Engineer: The target's chain ends in a cysteine, right within the site this binder covers. The target is a bacterial Lrp/AsnC family transcriptional regulator, and the design is an 87-residue minibinder.

Target: MNNYITIMYTNISREEQLSEVSACLSVFTDINDWTIDFGDIDKVLRISSRKEIDGQVSNALREVGLMSTVKEVFPC

Starting binder: MSDDELIRRFVKDKENAEEFIRVMREILEGRYKGMSEEEFVNKLRILARIARRDGMSAEEASMLLRMFFPGRRQVELVKRVVREVLQ

Backbone model:
């Protein structure tokens, strides 16, 4: 059983954007949980998942106009 | 897998894991209340000492902490603390 922590730096700066992020990420059944750190300058999106999903998530966010950069994927 | 389960995969001793989880929760709650950088670093030192007591390598401790504190400044602080405490 594999687990991955995916770290993305984003421009997701407002709590009002959480519903859009949630809708975007809800299609990925392999995501266990995700959070955004609004208190951090990098606006880090942290995703726990059963599979590597960084490419697909990056594409999905871009389609709704949200910027993200994958910084690290931890297999754990 | 929950964050608590992730911690328990790295922190082998049961009491060490529960202490690590408790300190982690203190950090998360403190950040909502405006925790200073000095306060954050002090908490990171506590986490690193628990990791050391548990027999964790510096590499493993750094990886675990970066999974929870991955911003650029946070990573800098994590690396410094791990170097101070585990190396």
């Amino acid at each position: 059983m594999n687990n991955y922590i995916t770290i993305m730096y984003t421009n997701i700066s407002r709590e009002e954007q959480l519903s859009e992020v949630s809708a975007c990420l809800s299609v990925f059944t392999d995501i266990n949980d995700w959070t955004i750190d609004f208190g951090d300058i990098d606006k880090v999106l942290r995703i726990s998942s059963r599979k590597e999903i960084d490419g697909q998530v990056s594409n999905a966010l871009r389609e709704v106009g949200l910027m993200s950069t994958v910084k690290e994927v931890f297999p754990c | 897998m929950s964050d608590d389960e992730l911690i328990r995969r790295f922190v082998k001793d049961k009491e060490n894991a529960e202490e690590f989880i408790r300190v982690m929760r203190e950090i998360l709650e403190g950040r909502y209340k405006g925790m200073s950088e000095e306060e954050f670093v002090n908490k990171l030192r506590i986490l690193a000492r628990i990791a050391r007591r548990d027999g964790m390598s510096a590499e493993e401790a750094s990886m675990l902490l970066r999974m929870f504190f991955p911003g650029r400044r946070q990573v800098e602080l994590v690396k410094r603390v791990v170097r101070e405490v585990l190396q």

What does the site look like?

Analyst: That cysteine, C76, joins I5, I7, Y9, V44 and F74 in a largely hydrophobic strand surface, with R46 and the acidic D37, D40, D42 and E72 supplying charge. The structures and all effects on binding are computational predictions, with nothing measured.

Engineer: Binder D3, in helix 1, forms a salt bridge with the target's R46. What does D3->E do?

Analyst: Predicted affinity falls sharply. E3 only grazes R46, and the binder loses its L6 contact with target I5 and its F68 contact with R46. The charge is unchanged, so the extra methylene probably misplaces the carboxylate.

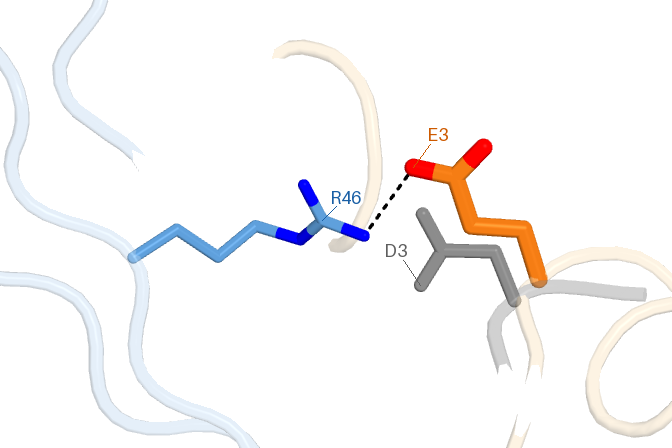
D3->E beside target R46, with the old side chain gray, the new one orange and target residues blue. Each close-up shows one of several predicted models, with close polar atoms joined by dashes; some don't hold up in repeat predictions, and the text doesn't count them.

Engineer: Also in helix 1, R9 brushes the target's M1 and C76. How about R9->H?

Analyst: This mutant is a poorer predicted binder. H9 makes no lasting contact. Arginine's reach and charge may suit the target's chain end, though such faint contacts explain little.

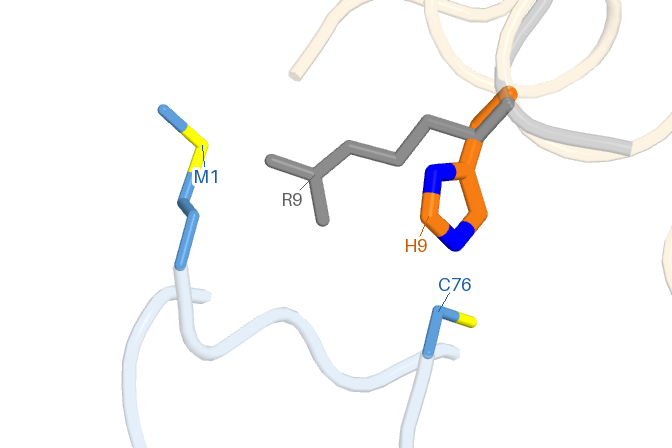
R9->H with target M1 and C76.

Engineer: In helix 5, R72 lies against target Y9 and D42, with backbone hydrogen bonds to both and a salt bridge to D42. Q74 skims target D37 and D40. What about R72->M with Q74->W?

Analyst: Computed binding goes down a long way. M72 keeps only the backbone bond to D42, while W74 hydrogen-bonds to D40. Despite gains elsewhere, binder L6 and F68 lose their contacts. Removing a positive charge from this acidic patch is a plausible cause, but either change could contribute.

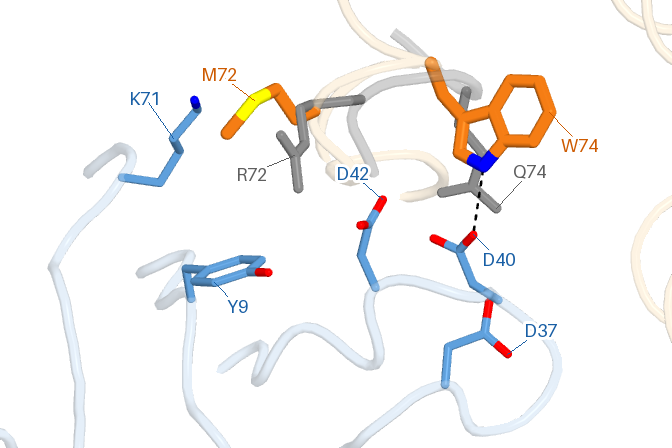
R72->M and Q74->W near target Y9, D37, D40 and D42.

Engineer: Loop residue R31 pairs with target D37, and M63 in helix 4 rests on target F74. What happens with R31->K and M63->R?

Analyst: The mutant comes out ahead in the prediction, and both changes carry forward. K31 keeps the salt bridge. R63 still lies on F74 and adds a hydrogen bond to the backbone of target P75, while binder F10 now meets C76. Arginine can offer both a greasy stem and a polar tip, but the gain belongs to the pair.

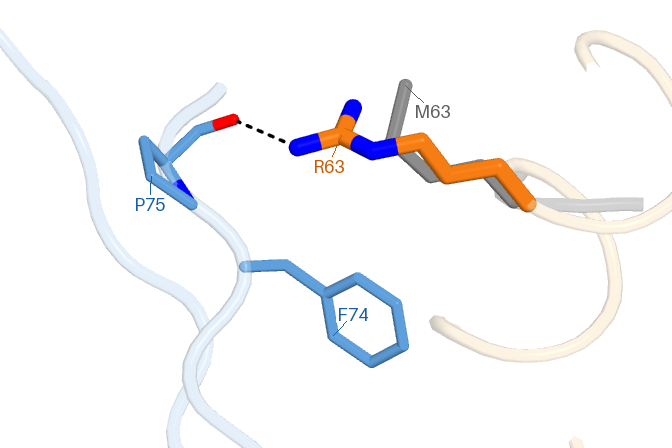
M63->R with target F74 and P75.

Engineer: Binder M1 touches target N3. P70, in the loop before helix 5, sits against target I7 and V44 and makes a backbone hydrogen bond to Y9. And with M1->A and P70->I?

Analyst: They are predicted to impair binding severely. A1 makes only glancing contacts. I70 touches I7, V44 and R46, but neither it nor binder R72 retains a backbone bond to Y9. A branched side chain may push the loop out of position, although the change at position 1 could matter too.

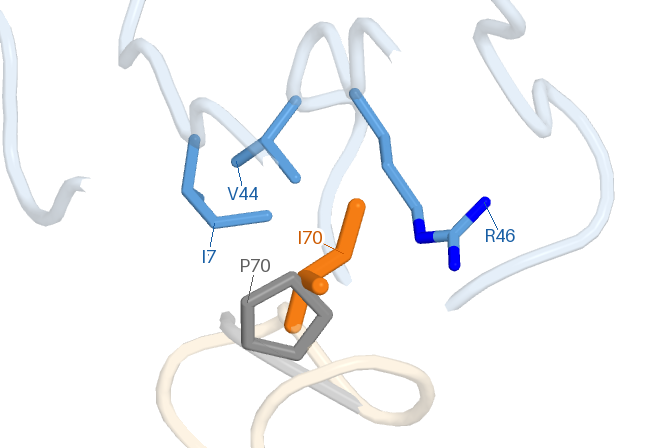
P70->I with target I7, V44 and R46.

Engineer: R63 contacts target F74 and P75, while R66, on the same helix, bridges to E72 and leans on F74. What of R63->M plus R66->G?

Analyst: It falls far behind the best design so far in the prediction. M63 has no stable contact, G66 hardly reaches F74, and several contacts elsewhere vanish. Glycine removes the salt bridge and may also loosen the helix.

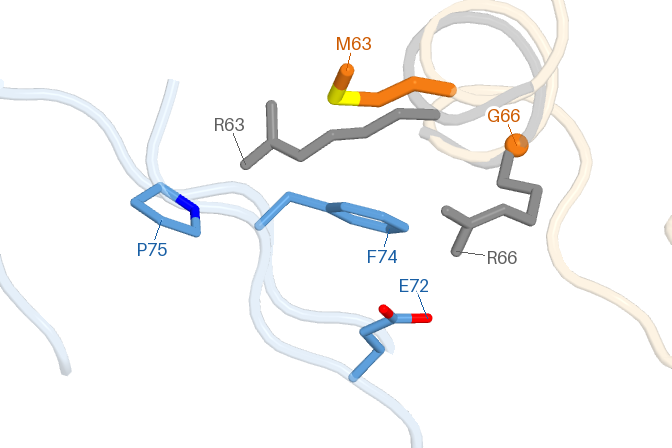
R63->M and R66->G with target E72, F74 and P75.

Engineer: F10 in helix 1 rests against target C76, and Q74 still skims D37 and D40. How do F10->L and Q74->R fare?

Analyst: Predicted affinity is about the same, so neither is kept. L10 loses C76, and R74 only brushes D37. The F10 contact looks dispensable, and the added charge finds no firm partner.

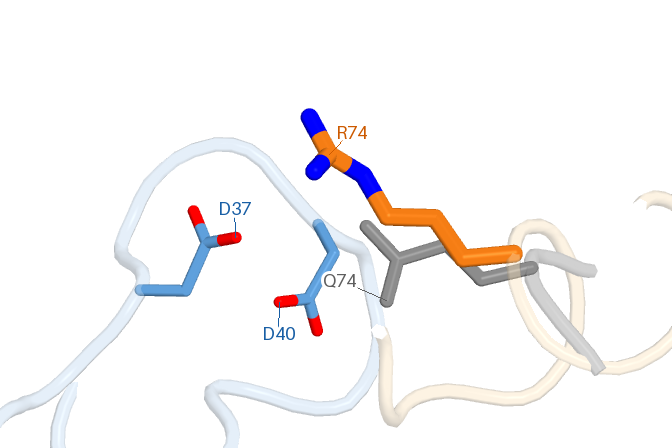
Q74->R with target D37 and D40.

Engineer: Take R63 again, on target F74 and P75, and P70, on I7, V44 and Y9. What about R63->W with P70->Y?

Analyst: This is a much poorer predicted binder. W63 touches F74 and P75 without the hydrogen bond. Y70 contacts I7, V44 and R46, but the backbone bonds from binder positions 70 and 72 to Y9 disappear. As with isoleucine, bulk may be displacing the loop.

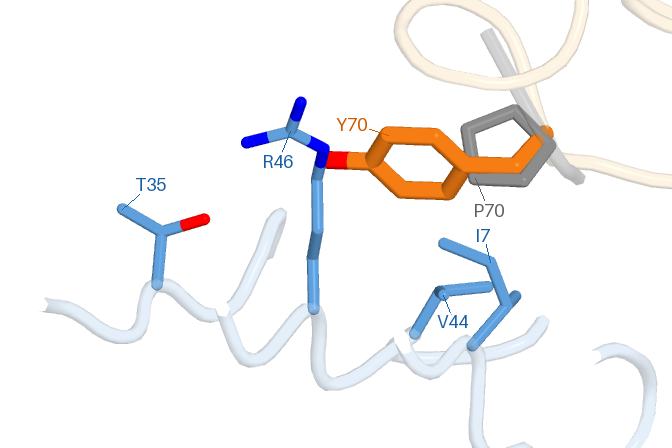
P70->Y with target I7, T35, V44 and R46.

Engineer: Next are R66->K, where arginine holds target E72 and F74, and P70->L, at that same loop site over I7, V44 and Y9. What is the result?

Analyst: Computed binding drops steeply. K66 loses the salt bridge and scarcely meets F74, so charge alone seems insufficient. L70 keeps I7 and its bond to Y9 but trades V44 for target K71, E72 and F74, and binder R72 loses its backbone bond to Y9. Either change could be responsible.

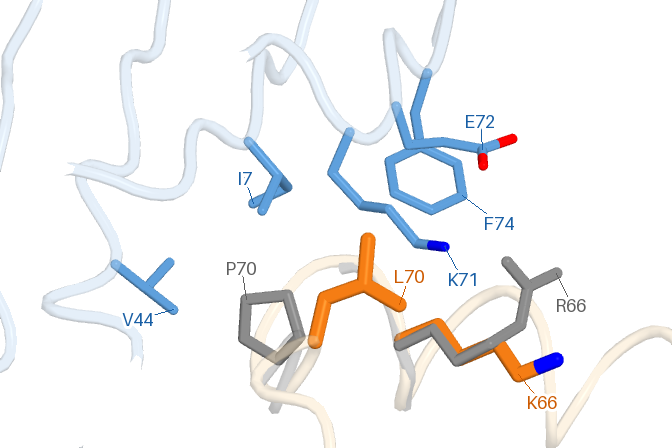
P70->L and R66->K with target I7, V44, K71, E72 and F74.

Engineer: Loop residue G71 has only faint contact with target Y9, D40, D42 and V44, as Q74 does with D37 and D40. What do G71->S and Q74->K give?

Analyst: Predicted affinity rises, making this the best design so far. S71 hydrogen-bonds to D40 and nestles against D40 and D42. K74 forms salt bridges with D37 and D40. A small donor and a flexible cation both seem suited to these carboxylates, though their shares can't be separated.

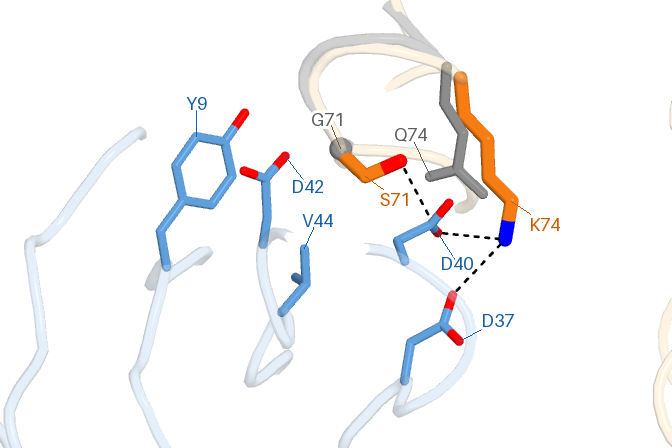
G71->S and Q74->K with target Y9, D37, D40, D42 and V44.

Engineer: P70 now touches target I7 and keeps its backbone bond to Y9. What about P70->G alone?

Analyst: It is predicted to improve binding, and it carries forward. G70 gives up I7 but holds the bond to Y9, and binder M67 gains contact with target I5. Since the mutants with larger residues here all fare badly, backbone placement probably matters more than hydrophobic contact.

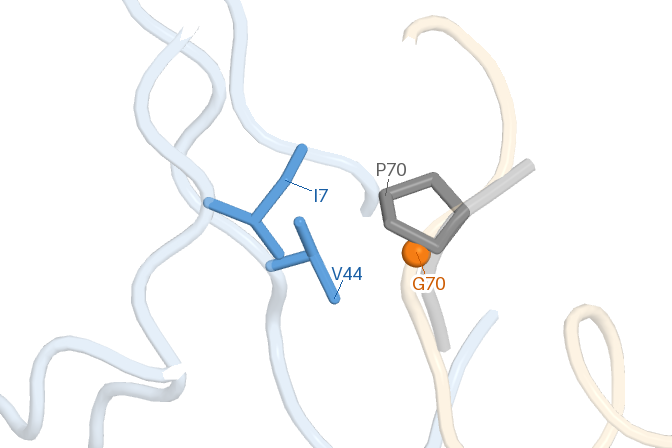
P70->G with target I7 and V44.

Engineer: R66 engages target E72 and F74, and S71 engages D40 and D42. What happens with R66->F and S71->V?

Analyst: Computed binding goes down heavily. The complex has no reliable predicted arrangement, so new contacts can't be read. Losing polar partners for two acidic spots may be why.

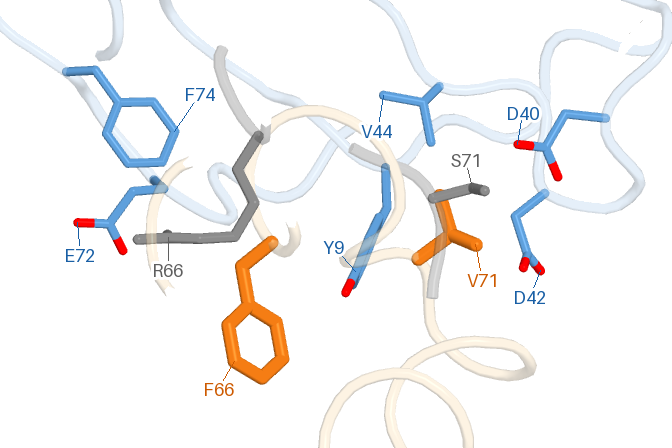
S71->V and R66->F with target Y9, D40, D42, V44, E72 and F74.

Engineer: F10 lies against target C76, and loop residue K33 has a salt bridge to target E15. How about F10->W with K33->R?

Analyst: The prediction is essentially level, and neither is adopted. W10 only grazes C76, R33 has no consistent partner, and binder R9 loses a hydrogen bond it has formed to the C76 backbone. These contacts appear to be secondary.

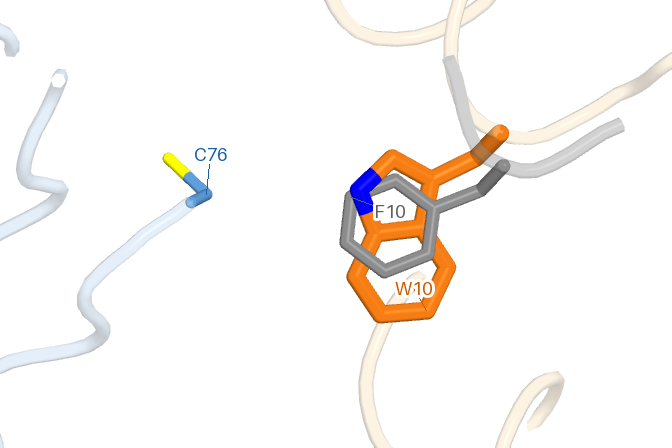
F10->W with target C76.

Engineer: A17 in helix 2 makes no regular target contact, while R63 touches F74 and bonds to P75. What do A17->V and R63->M do?

Analyst: Predicted affinity hardly moves, so the best design so far stands. V17 stays clear of the target, and M63 keeps F74 without the P75 bond. That bond therefore looks optional, which points to R66->G as the likelier cause of the earlier loss alongside R63->M.

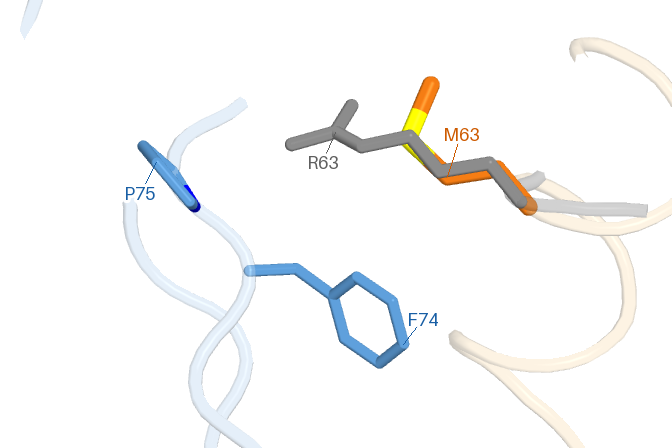
R63->M with target F74 and P75.

Engineer: L6 in helix 1 sits against target I5 and C76, and R72 has its contacts with Y9 and D42, salt bridge included. What about L6->Y and R72->Y?

Analyst: The mutant comes out far behind in the prediction. Y6 keeps both neighbours, but binder M1 loses N3 and M67 loses I5. Y72 retains both backbone bonds and touches Y9, without the salt bridge. Crowding at position 6, lost charge at 72, or both could explain it.

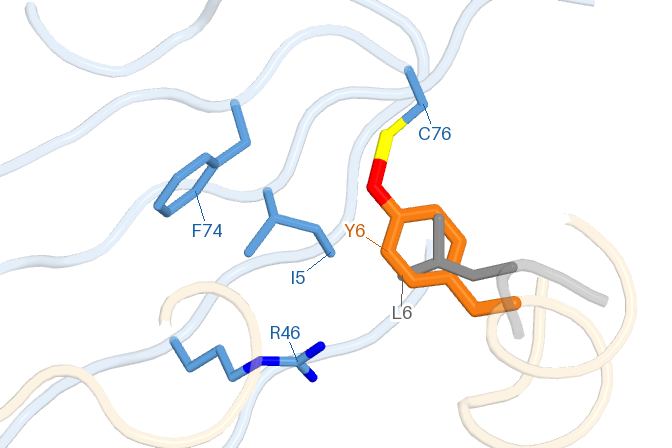
L6->Y with target I5, R46, F74 and C76.

Engineer: And K33->A with R72->K, where the old residues bridge to target E15 and D42, respectively?

Analyst: Computed binding is about unchanged, and neither is kept. A33 loses E15, while K72 preserves the D42 salt bridge, both backbone bonds and the Y9 contact. Set beside methionine and tyrosine, this suggests that positive charge is what position 72 needs.

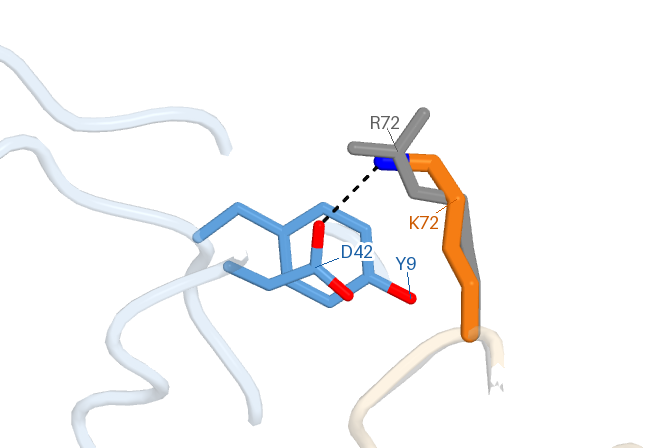
R72->K with target Y9 and D42.

Engineer: Which design is best overall?

Analyst: The one carrying R31->K, M63->R, P70->G, G71->S and Q74->K. It is a far better predicted binder than the start, with a confidently modelled interface.

Final binder: MSDDELIRRFVKDKENAEEFIRVMREILEGKYKGMSEEEFVNKLRILARIARRDGMSAEEASRLLRMFFGSRRKVELVKRVVREVLQ

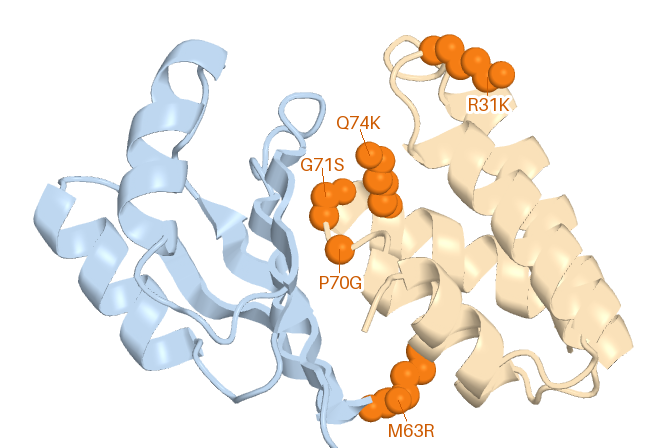
The final complex, with the target pale blue, the binder pale orange and side chains that differ from the start as orange spheres.

Engineer: So what does this target want from a binder?

Analyst: The predictions favor a short acid at binder position 3 for target R46, and arginine at 66 for E72 and F74. Binder L6, M67 and F68 cover the strand surface around I5, R46, F74 and C76, though M67 and F68 are untested. Glycine at 70 is favored, with the backbone at 70 and 72 bonded to target Y9. The acidic D37, D40 and D42 suit serine at 71, arginine or lysine at 72, and lysine at 74.

Arginine beats histidine at 9, while positions 10, 17 and 33 look tolerant, and 63 accepts arginine or methionine. The predictions argue against lengthening D3 and, on evidence from paired changes, against bulk at 70, replacing R66 or removing the charge at 72.